# Reshaping a nanobody against elongation factor Tu

The starting design is a 125-residue nanobody aimed at elongation factor Tu from Pseudomonadota, the protein that delivers aminoacyl-tRNAs to the ribosome. The target sequence may cover just one domain. Every structure and binding outcome here comes from computation, not experiment.

Target: MENIIATVEISIDVPDPKVSGVRTGYSPHHKFARIDWLASGKHVYDDTDVHYPGETLKAKIKFASWEHMRDSVGVGDHFEILENDRLIGHGVVDAIL

Starting nanobody: QVQLQESGGGLVQAGGSLRLSCAASGRTSSLSVMGWFRQAPGKEREFVAAIILAGGAAKYVDSVKGRFTISRDNSKNTVYLEMNSLKPEDTAVYYCGALDDDDYSITSEGFYAYWGQGTQVTVSS

Co-folded model of the target and the binder:
């Protein structure tokens, strides 16, 4: 179902932190270095709580365009998490599922 | 509909410490962020520190990192700024600000909806 497991940080150290937080179902864009377009993906966390800037989380992520990106994503790859042009945080791929 | 009252300012020697408090009253349930800004004579108001009330994460301007700590007591609707290792360049009027429930920059004074009247901090050399 989900394509990767990642460690993600919802960052306080960005120009415009996501003060309202995130929860399972959060569907931002992701920027990987080897992919020159933004990949939409849905996050699933280990709980049903709201998570706020400053937290580091384990997330499962399902990408809408996984078939177009899977060969360009590997364990240890870093990515940015964005809402349009607004930087929200970053992550690192822990596993390909 | 939200009132902010700062306290704790004063005169202190360089290297000393002060603790500022900002108590919020009124319709405080809508507040998402509280923070501190400061204004030295002849300068614009600048960001110092802010705290996200729900999660407790804090952001600081680089010049105060490691010296200042912002904290909150949600049961008292109060935030604190502990200022250690004070320097003459920290001399300013310190203003408490509050941001209601928007995903805007917490370092930009223009997005803060409520302000206190300020408390003077003077650091002598």
């Amino acid at each position: 179902m989900e394509n990767i497991i990642a460690t993600v940080e919802i960052s306080i150290d960005v120009p415009d932190p996501k003060v309202s937080g995130v929860r399972t179902g959060y569907s931002p864009h992701h920027k990987f270095a080897r992919i020159d377009w933004l990949a939409s993906g849905k996050h699933v966390y280990d709980d049903t709580d709201v998570h706020y800037p400053g937290e580091t989380l384990k997330a499962k992520i399902k990408f809408a365009s996984w078939e177009h990106m899977r060969d360009s994503v590997g364990v240890g790859d870093h990515f940015e998490i964005l809402e349009n042009d607004r930087l929200i945080g970053h992550g690192v791929v822990d596993a390909i599922l | 509909q939200v009132q902010l009252q700062e306290s704790g300012g004063g005169l202190v020697q360089a290297g000393g410490s002060l603790r500022l408090s900002c108590a919020a009253s009124g319709r405080t349930s809508s507040l998402s962020v509280m923070g501190w800004f400061r204004q030295a004579p002849g300068k614009e108001r600048e960001f110092v520190a802010a705290i996200i009330l729900a999660g407790g994460a804090a952001k600081y301007v680089d010049s105060v990192k490691g010296r200042f700590t912002i904290s909150r007591d949600n049961s008292k609707n109060t935030v604190y700024l502990e200022m250690n290792s004070l320097k003459p360049e920290d001399t300013a009027v310190y203003y408490c600000g509050a941001l209601d429930d928007d995903d805007y920059s917490i370092t930009s004074e223009g997005f803060y909806a409520y302000w206190g009247q300020g408390t003077q901090v003077t650091v002598s050399s």

Residues are numbered sequentially along each chain, not by an antibody scheme.

The nanobody sits mostly on target loops. From CDR1, V33 rests against target V19. In CDR2, I52 lies across target I12, V19 and P53, A54 meets target Y52, and A57 and K59 lean on target I12. K59 also hydrogen-bonds to the target backbone at I12 and V14. From CDR3, D103 forms a salt bridge with target R86, and I106 touches target P17.

Each mutant is made from the running best and compared with it, beginning with this design.

## S32R, I52V, G55N and D103S

Binding with S32R, I52V, G55N and D103S is predicted to worsen. The mutant has no reliable pose, so only the old contacts offer clues. Valine shortens the side chain spanning target I12, V19 and P53, and serine removes the charge that pairs with target R86. Either loss could matter, as could the added bulk at binder positions 32 and 55.

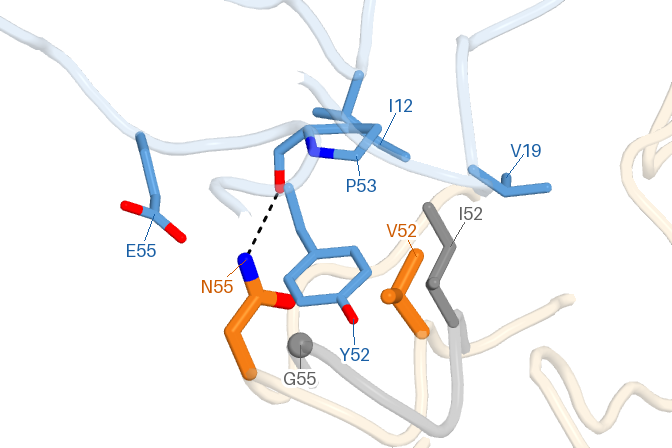
I52V and G55N near target I12, V19, Y52, P53 and E55, with old side chains gray, new ones orange and target residues blue. Throughout, dashed lines are the polar contacts of just the one model drawn; the text counts only contacts that most of the models share.

## Y104R and I106M

The modelled interface with Y104R and I106M is better than that of the running best, and both swaps carry forward. Where I106 meets only target P17, M106 also reaches I12 and V19, although binder I52 lets go of I12. R104 grazes target D16, as the tyrosine does, and also V19. Flexible methionine plausibly suits this hydrophobic patch, but the swaps arrive together and neither can claim the gain alone.

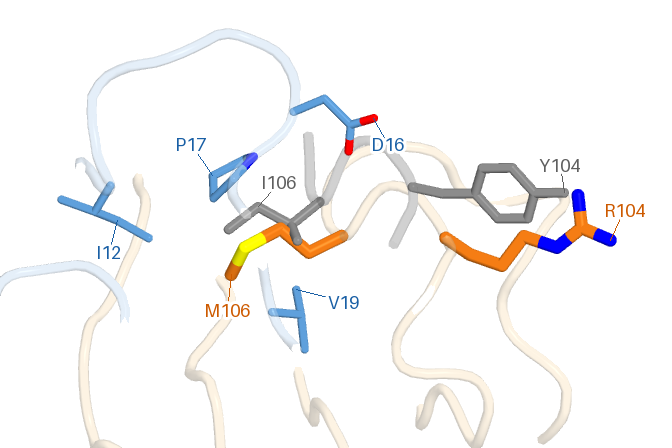
I106M and Y104R with target I12, D16, P17 and V19.

## V33I, D102E, R104K and S105R

A quick look at V33I, D102E, R104K and S105R suggests they hurt predicted binding badly. In the running best, V33 sits against target V19, D102 against V19 and S20, and R104 and S105 skim target D16. Three of the swaps enlarge side chains along this loop, so crowding is possible, though the mutant cannot be placed well enough to check.

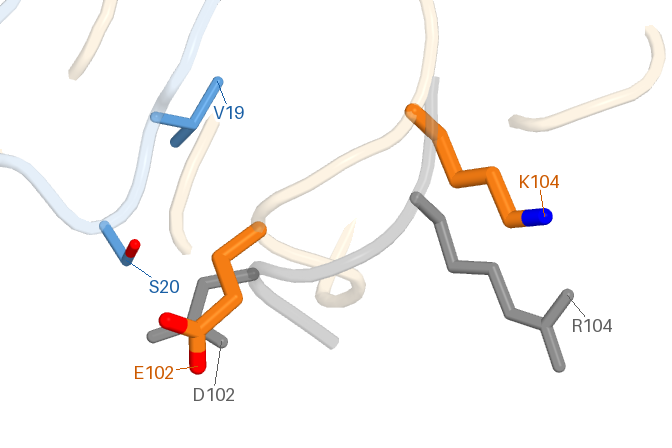
D102E and R104K beside target V19 and S20.

## V33P and I52V

Predicted binding with V33P and I52V worsens sharply, and no dependable pose emerges. Both original residues press on target V19, with I52 also covering P53. Valine has less reach than isoleucine, and proline restricts the backbone and removes its amide hydrogen, so the pair may undo the fit around V19.

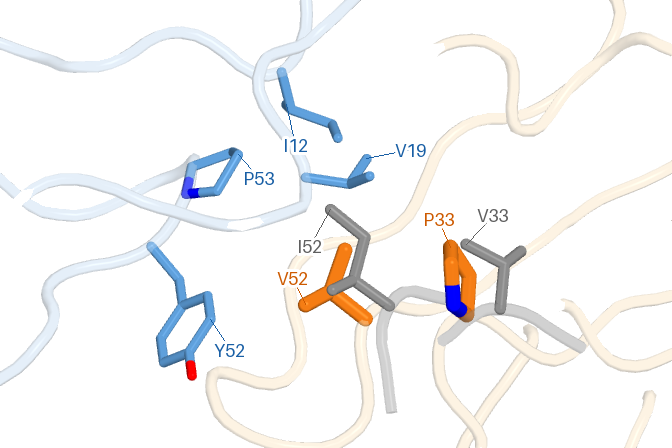
I52V and V33P with target I12, V19, Y52 and P53.

## A57P and S105T

The computed interface for A57P and S105T is far worse than that of the running best. Beforehand, A57 rests on target I12 and S105 brushes target D16; afterward, the binding geometry is uncertain. Proline might distort CDR2 near the backbone hydrogen bonds made by K59, but the threonine cannot be ruled out.

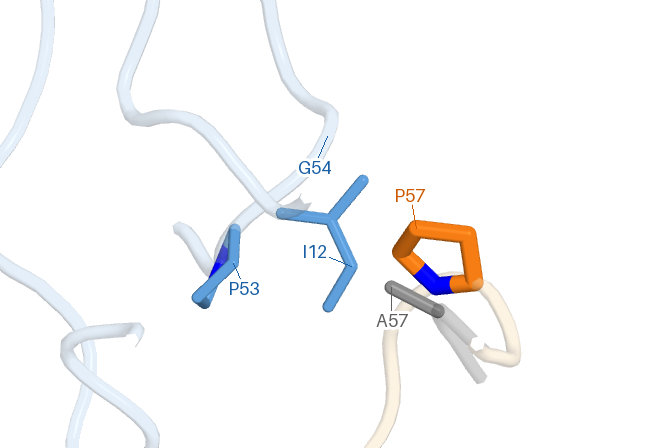
A57P near target I12, P53 and G54.

## S29F, G55S, M106I and T107L

Together, S29F, G55S, M106I and T107L look very damaging to predicted binding and leave no trustworthy pose. Binder S29 and T107 have no steady partner to lose, and G55 only grazes target Y52. Giving up methionine's reach across target I12, P17 and V19 is a natural suspect, though it is one change among four.

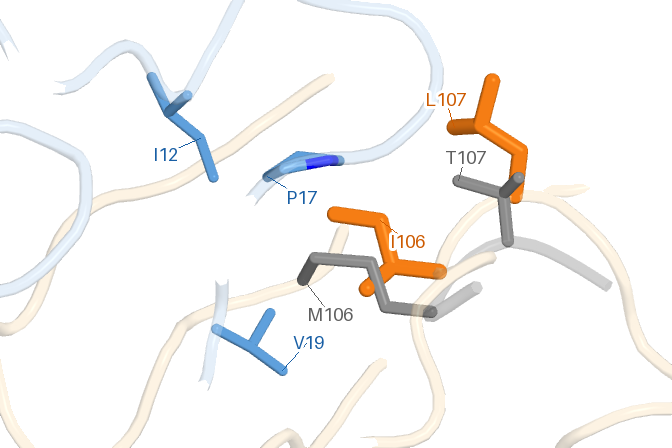
M106I and T107L with target I12, P17 and V19.

## I52L and A54T

Binding with I52L and A54T is expected to fall steeply. Leucine is as large as isoleucine but branches farther from the backbone, which may spoil the fit against target V19 and P53. Threonine brings a hydroxyl to the spot where A54 meets target Y52. Without a clear pose, neither explanation can be confirmed.

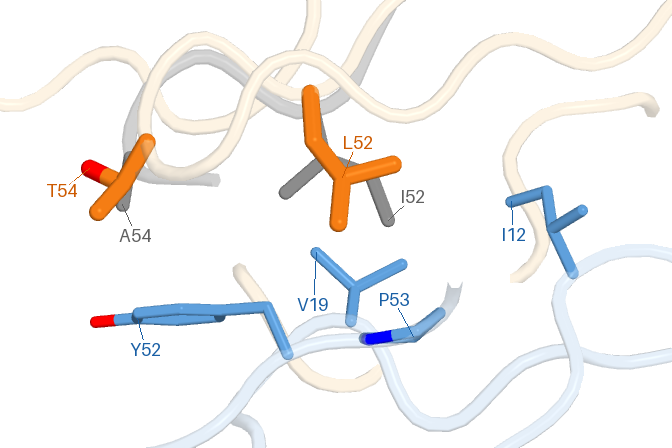
I52L and A54T beside target I12, V19, Y52 and P53.

## D102Q and D103N

With D102Q and D103N, the modelled interface falls behind the running best. Both swaps trade an acid for a neutral amide. Q102 keeps the aspartate's contact with target S20 but loses V19. D103 has no steady partner in the running best, despite its salt bridge in the starting design, and N103 merely brushes S20. The lost V19 contact may contribute.

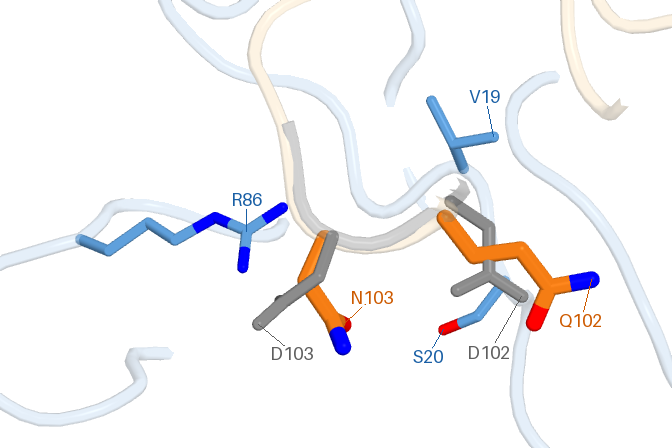
D102Q and D103N with target V19, S20 and R86.

## S32I, K59Y, D102S and S105E

A check of S32I, K59Y, D102S and S105E points to a large loss in predicted binding, with the nanobody's placement unresolved. K59 hydrogen-bonds to the backbone of target I12 and V14 and lies against I12 and P17, a role that a rigid tyrosine would struggle to copy. S105E also puts an acid where serine skims target D16, which could add repulsion.

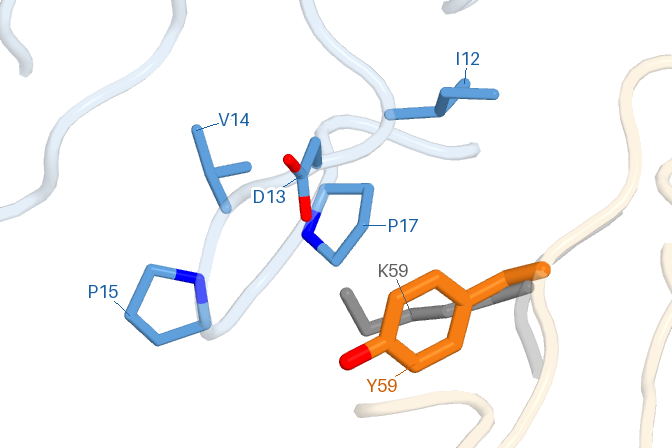
K59Y near target I12, D13, V14, P15 and P17.

## I52L and D103L

Computed binding with I52L and D103L worsens greatly, and the pose is uncertain. D103 has no steady contact to give up, whereas I52 covers target V19 and P53. Leucine at binder position 52 now appears in two poor mutants, suggesting that shape matters there, though each includes another swap.

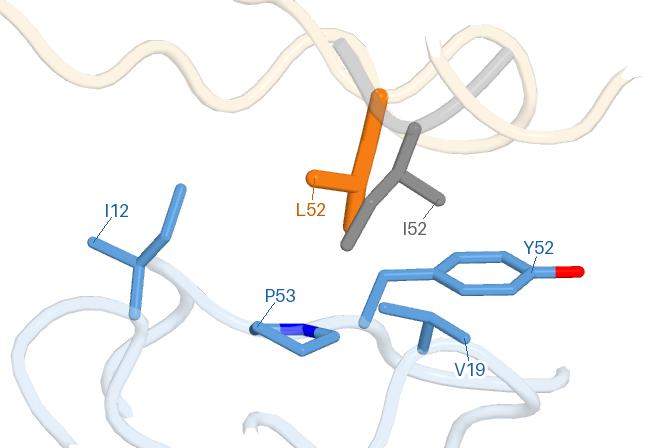
I52L with target I12, V19, Y52 and P53.

## D102E and R104Y

The predicted interface for D102E and R104Y is worse than that of the running best. The longer glutamate keeps the charge but loses aspartate's hold on target V19 and S20. Tyrosine grazes target D16 and V19 much as arginine does, although removing a positive charge near D16 may also cost something.

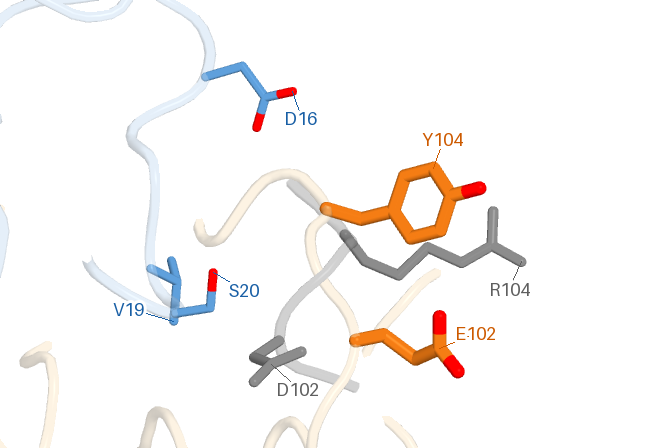
D102E and R104Y beside target D16, V19 and S20.

## D102G and S105L

The pair D102G and S105L appears to hurt modelled binding severely. Glycine removes the side chain lying on target V19 and S20 and may loosen CDR3, while leucine places a greasy group near acidic target D16. Both ideas rest on the old contacts, since this mutant has no convincing pose.

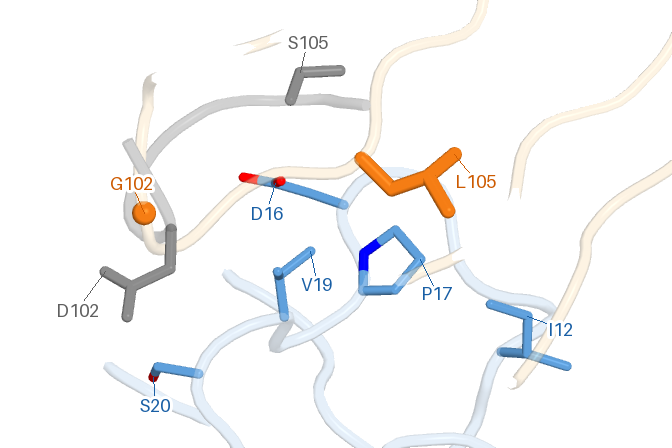
S105L and D102G with target I12, D16, P17, V19 and S20.

## S32T and R104D

Binding with S32T and R104D is predicted to worsen greatly. T32 brushes target V19 just as serine does. D104 loses arginine's light touch on target D16, and binder D102 slips off V19. These are modest changes for so large a drop, so repulsion between the new aspartate and D16 may be involved.

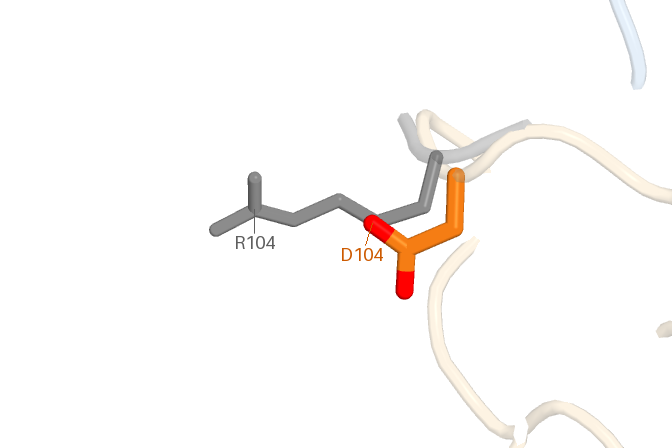
The R104D swap on the nanobody, with no target residue close enough to be drawn.

## D102S and S105K

The computed interface with D102S and S105K improves on the running best, and both swaps join Y104R and I106M. S102 gives up target S20 and only grazes V19, but K105 settles against target D16, which serine scarcely reaches. Binder D103 also gains a salt bridge with target K18, a hydrogen bond to the backbone of V19 and contact with S20.

The pair may let CDR3 sit differently, with an unchanged neighbour making the new bonds. D102S also appears in an earlier, much poorer mutant, so the accompanying swaps matter.

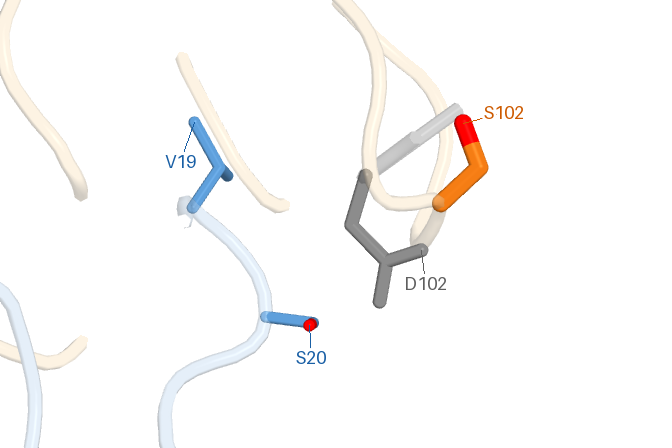
D102S beside target V19 and S20.

## S32V and I52M

A quick pass on S32V and I52M indicates that they hurt predicted binding. M52 keeps target V19 and P53 and even adds target Y52. However, V32 loses serine's faint contact with V19, and binder K59 comes away from target P17. An extra contact at one position may not make up for losses elsewhere.

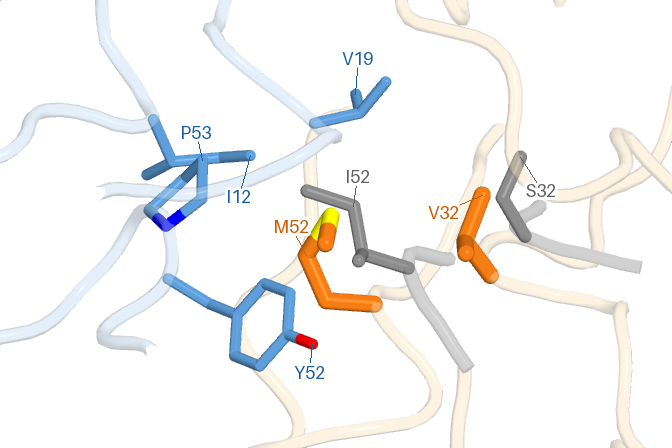
I52M and S32V with target I12, V19, Y52 and P53.

## I52V and R104G

Modelled binding with I52V and R104G worsens. V52 touches target Y52 in place of V19 and P53, G104 only skims target D16, P17 and V19, and binder D103 loses its hydrogen bond to the V19 backbone. The two smaller residues seem to loosen the fit around V19.

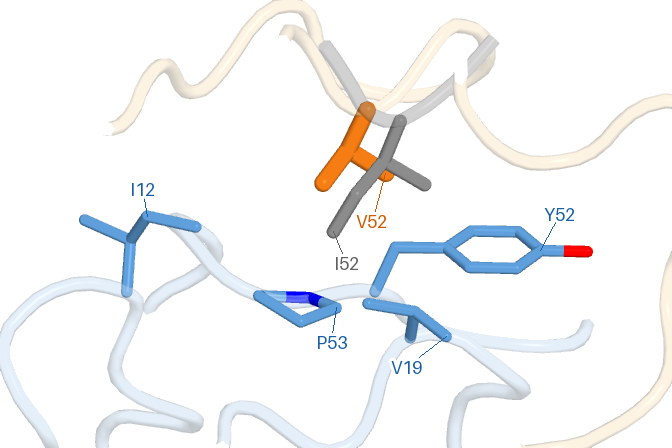
I52V near target I12, V19, Y52 and P53.

## S32R, G55A, S102R and K105R

The predicted interface for S32R, G55A, S102R and K105R is far worse than that of the running best. The contacts do not explain why. R32 goes beyond serine's light touch to lie on target V19 and S20 and hydrogen-bond to target Y52, and A55 meets Y52 more firmly than glycine does. R102 still grazes V19, and R105 stays on target D16. Three new arginines might repel one another or be costly to pull out of water.

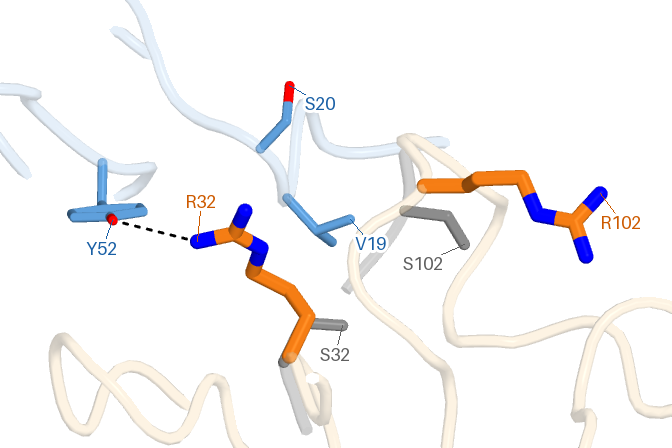
S32R and S102R with target V19, S20 and Y52.

## L31E, A54I, G55T and L99P

Taken together, L31E, A54I, G55T and L99P help predicted binding, and all four are kept. Where leucine has no steady contact, E31 rests against target Y52 and hydrogen-bonds to it. I54 keeps alanine's contact with that tyrosine using a larger side chain. T55 turns glycine's light touch into packing against target Y52 and E55, plus a hydrogen bond to the backbone of P53. Binder position 99 has no steady contact before or after.

Elsewhere, binder I52 regains target I12, and R104 forms a salt bridge with target D16 while coming close to the like-charged target R86. Binder D103 loses its contacts with target K18, V19 and S20. Surrounding the tyrosine plausibly outweighs those costs, though no swap is tested alone.

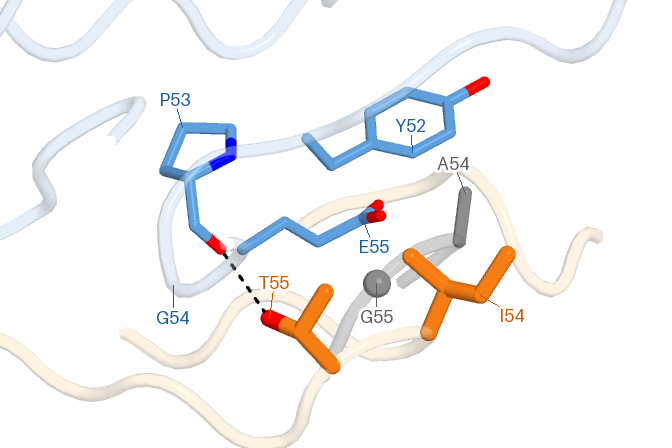
G55T and A54I beside target Y52, P53, G54 and E55.

## The final design

The best design overall carries L31E, A54I, G55T, L99P, D102S, Y104R, S105K and I106M. It is predicted to bind far better than the start, and its interface is modelled with confidence.

Final nanobody: QVQLQESGGGLVQAGGSLRLSCAASGRTSSESVMGWFRQAPGKEREFVAAIILITGAAKYVDSVKGRFTISRDNSKNTVYLEMNSLKPEDTAVYYCGAPDDSDRKMTSEGFYAYWGQGTQVTVSS

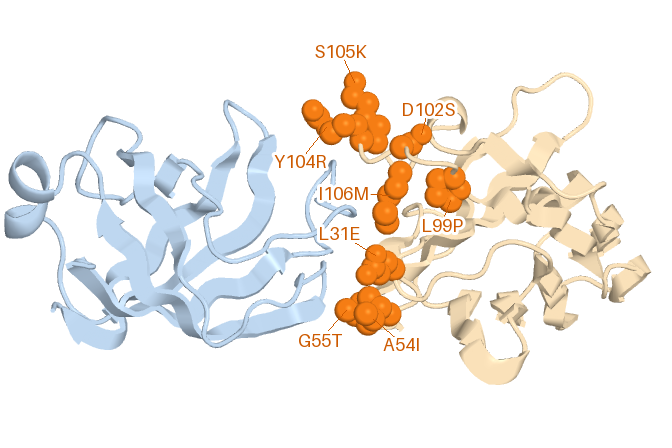
The whole final complex, with the target pale blue, the binder pale orange and side chains that differ from the start as orange spheres.

## What this target wants from a binder

The predictions favor well-fitted hydrophobic side chains over target I12, P17, V19 and P53. Binder V33 and F111 cover V19, A57 meets I12, I52 spans I12, V19 and P53, and M106 spans I12, P17 and V19. Beside them, K59 leans on I12 and keeps a hydrogen bond to the backbone of target V14.

Around target Y52, they favor a mix of packing and hydrogen bonding, supplied by binder E31, I54 and T55. Near acidic target D16, they favor long, basic side chains: R104 makes the salt bridge, while K105 in the final design bonds through its backbone.

They disfavor replacing binder I52, even with valine, leucine or methionine, and giving up K59 or M106. Mutants with proline at binder position 33 or 57, an acid at 104 or 105, or several added arginines also fare poorly. Because every mutant combines swaps, these preferences are best read as inferences about side chains working together.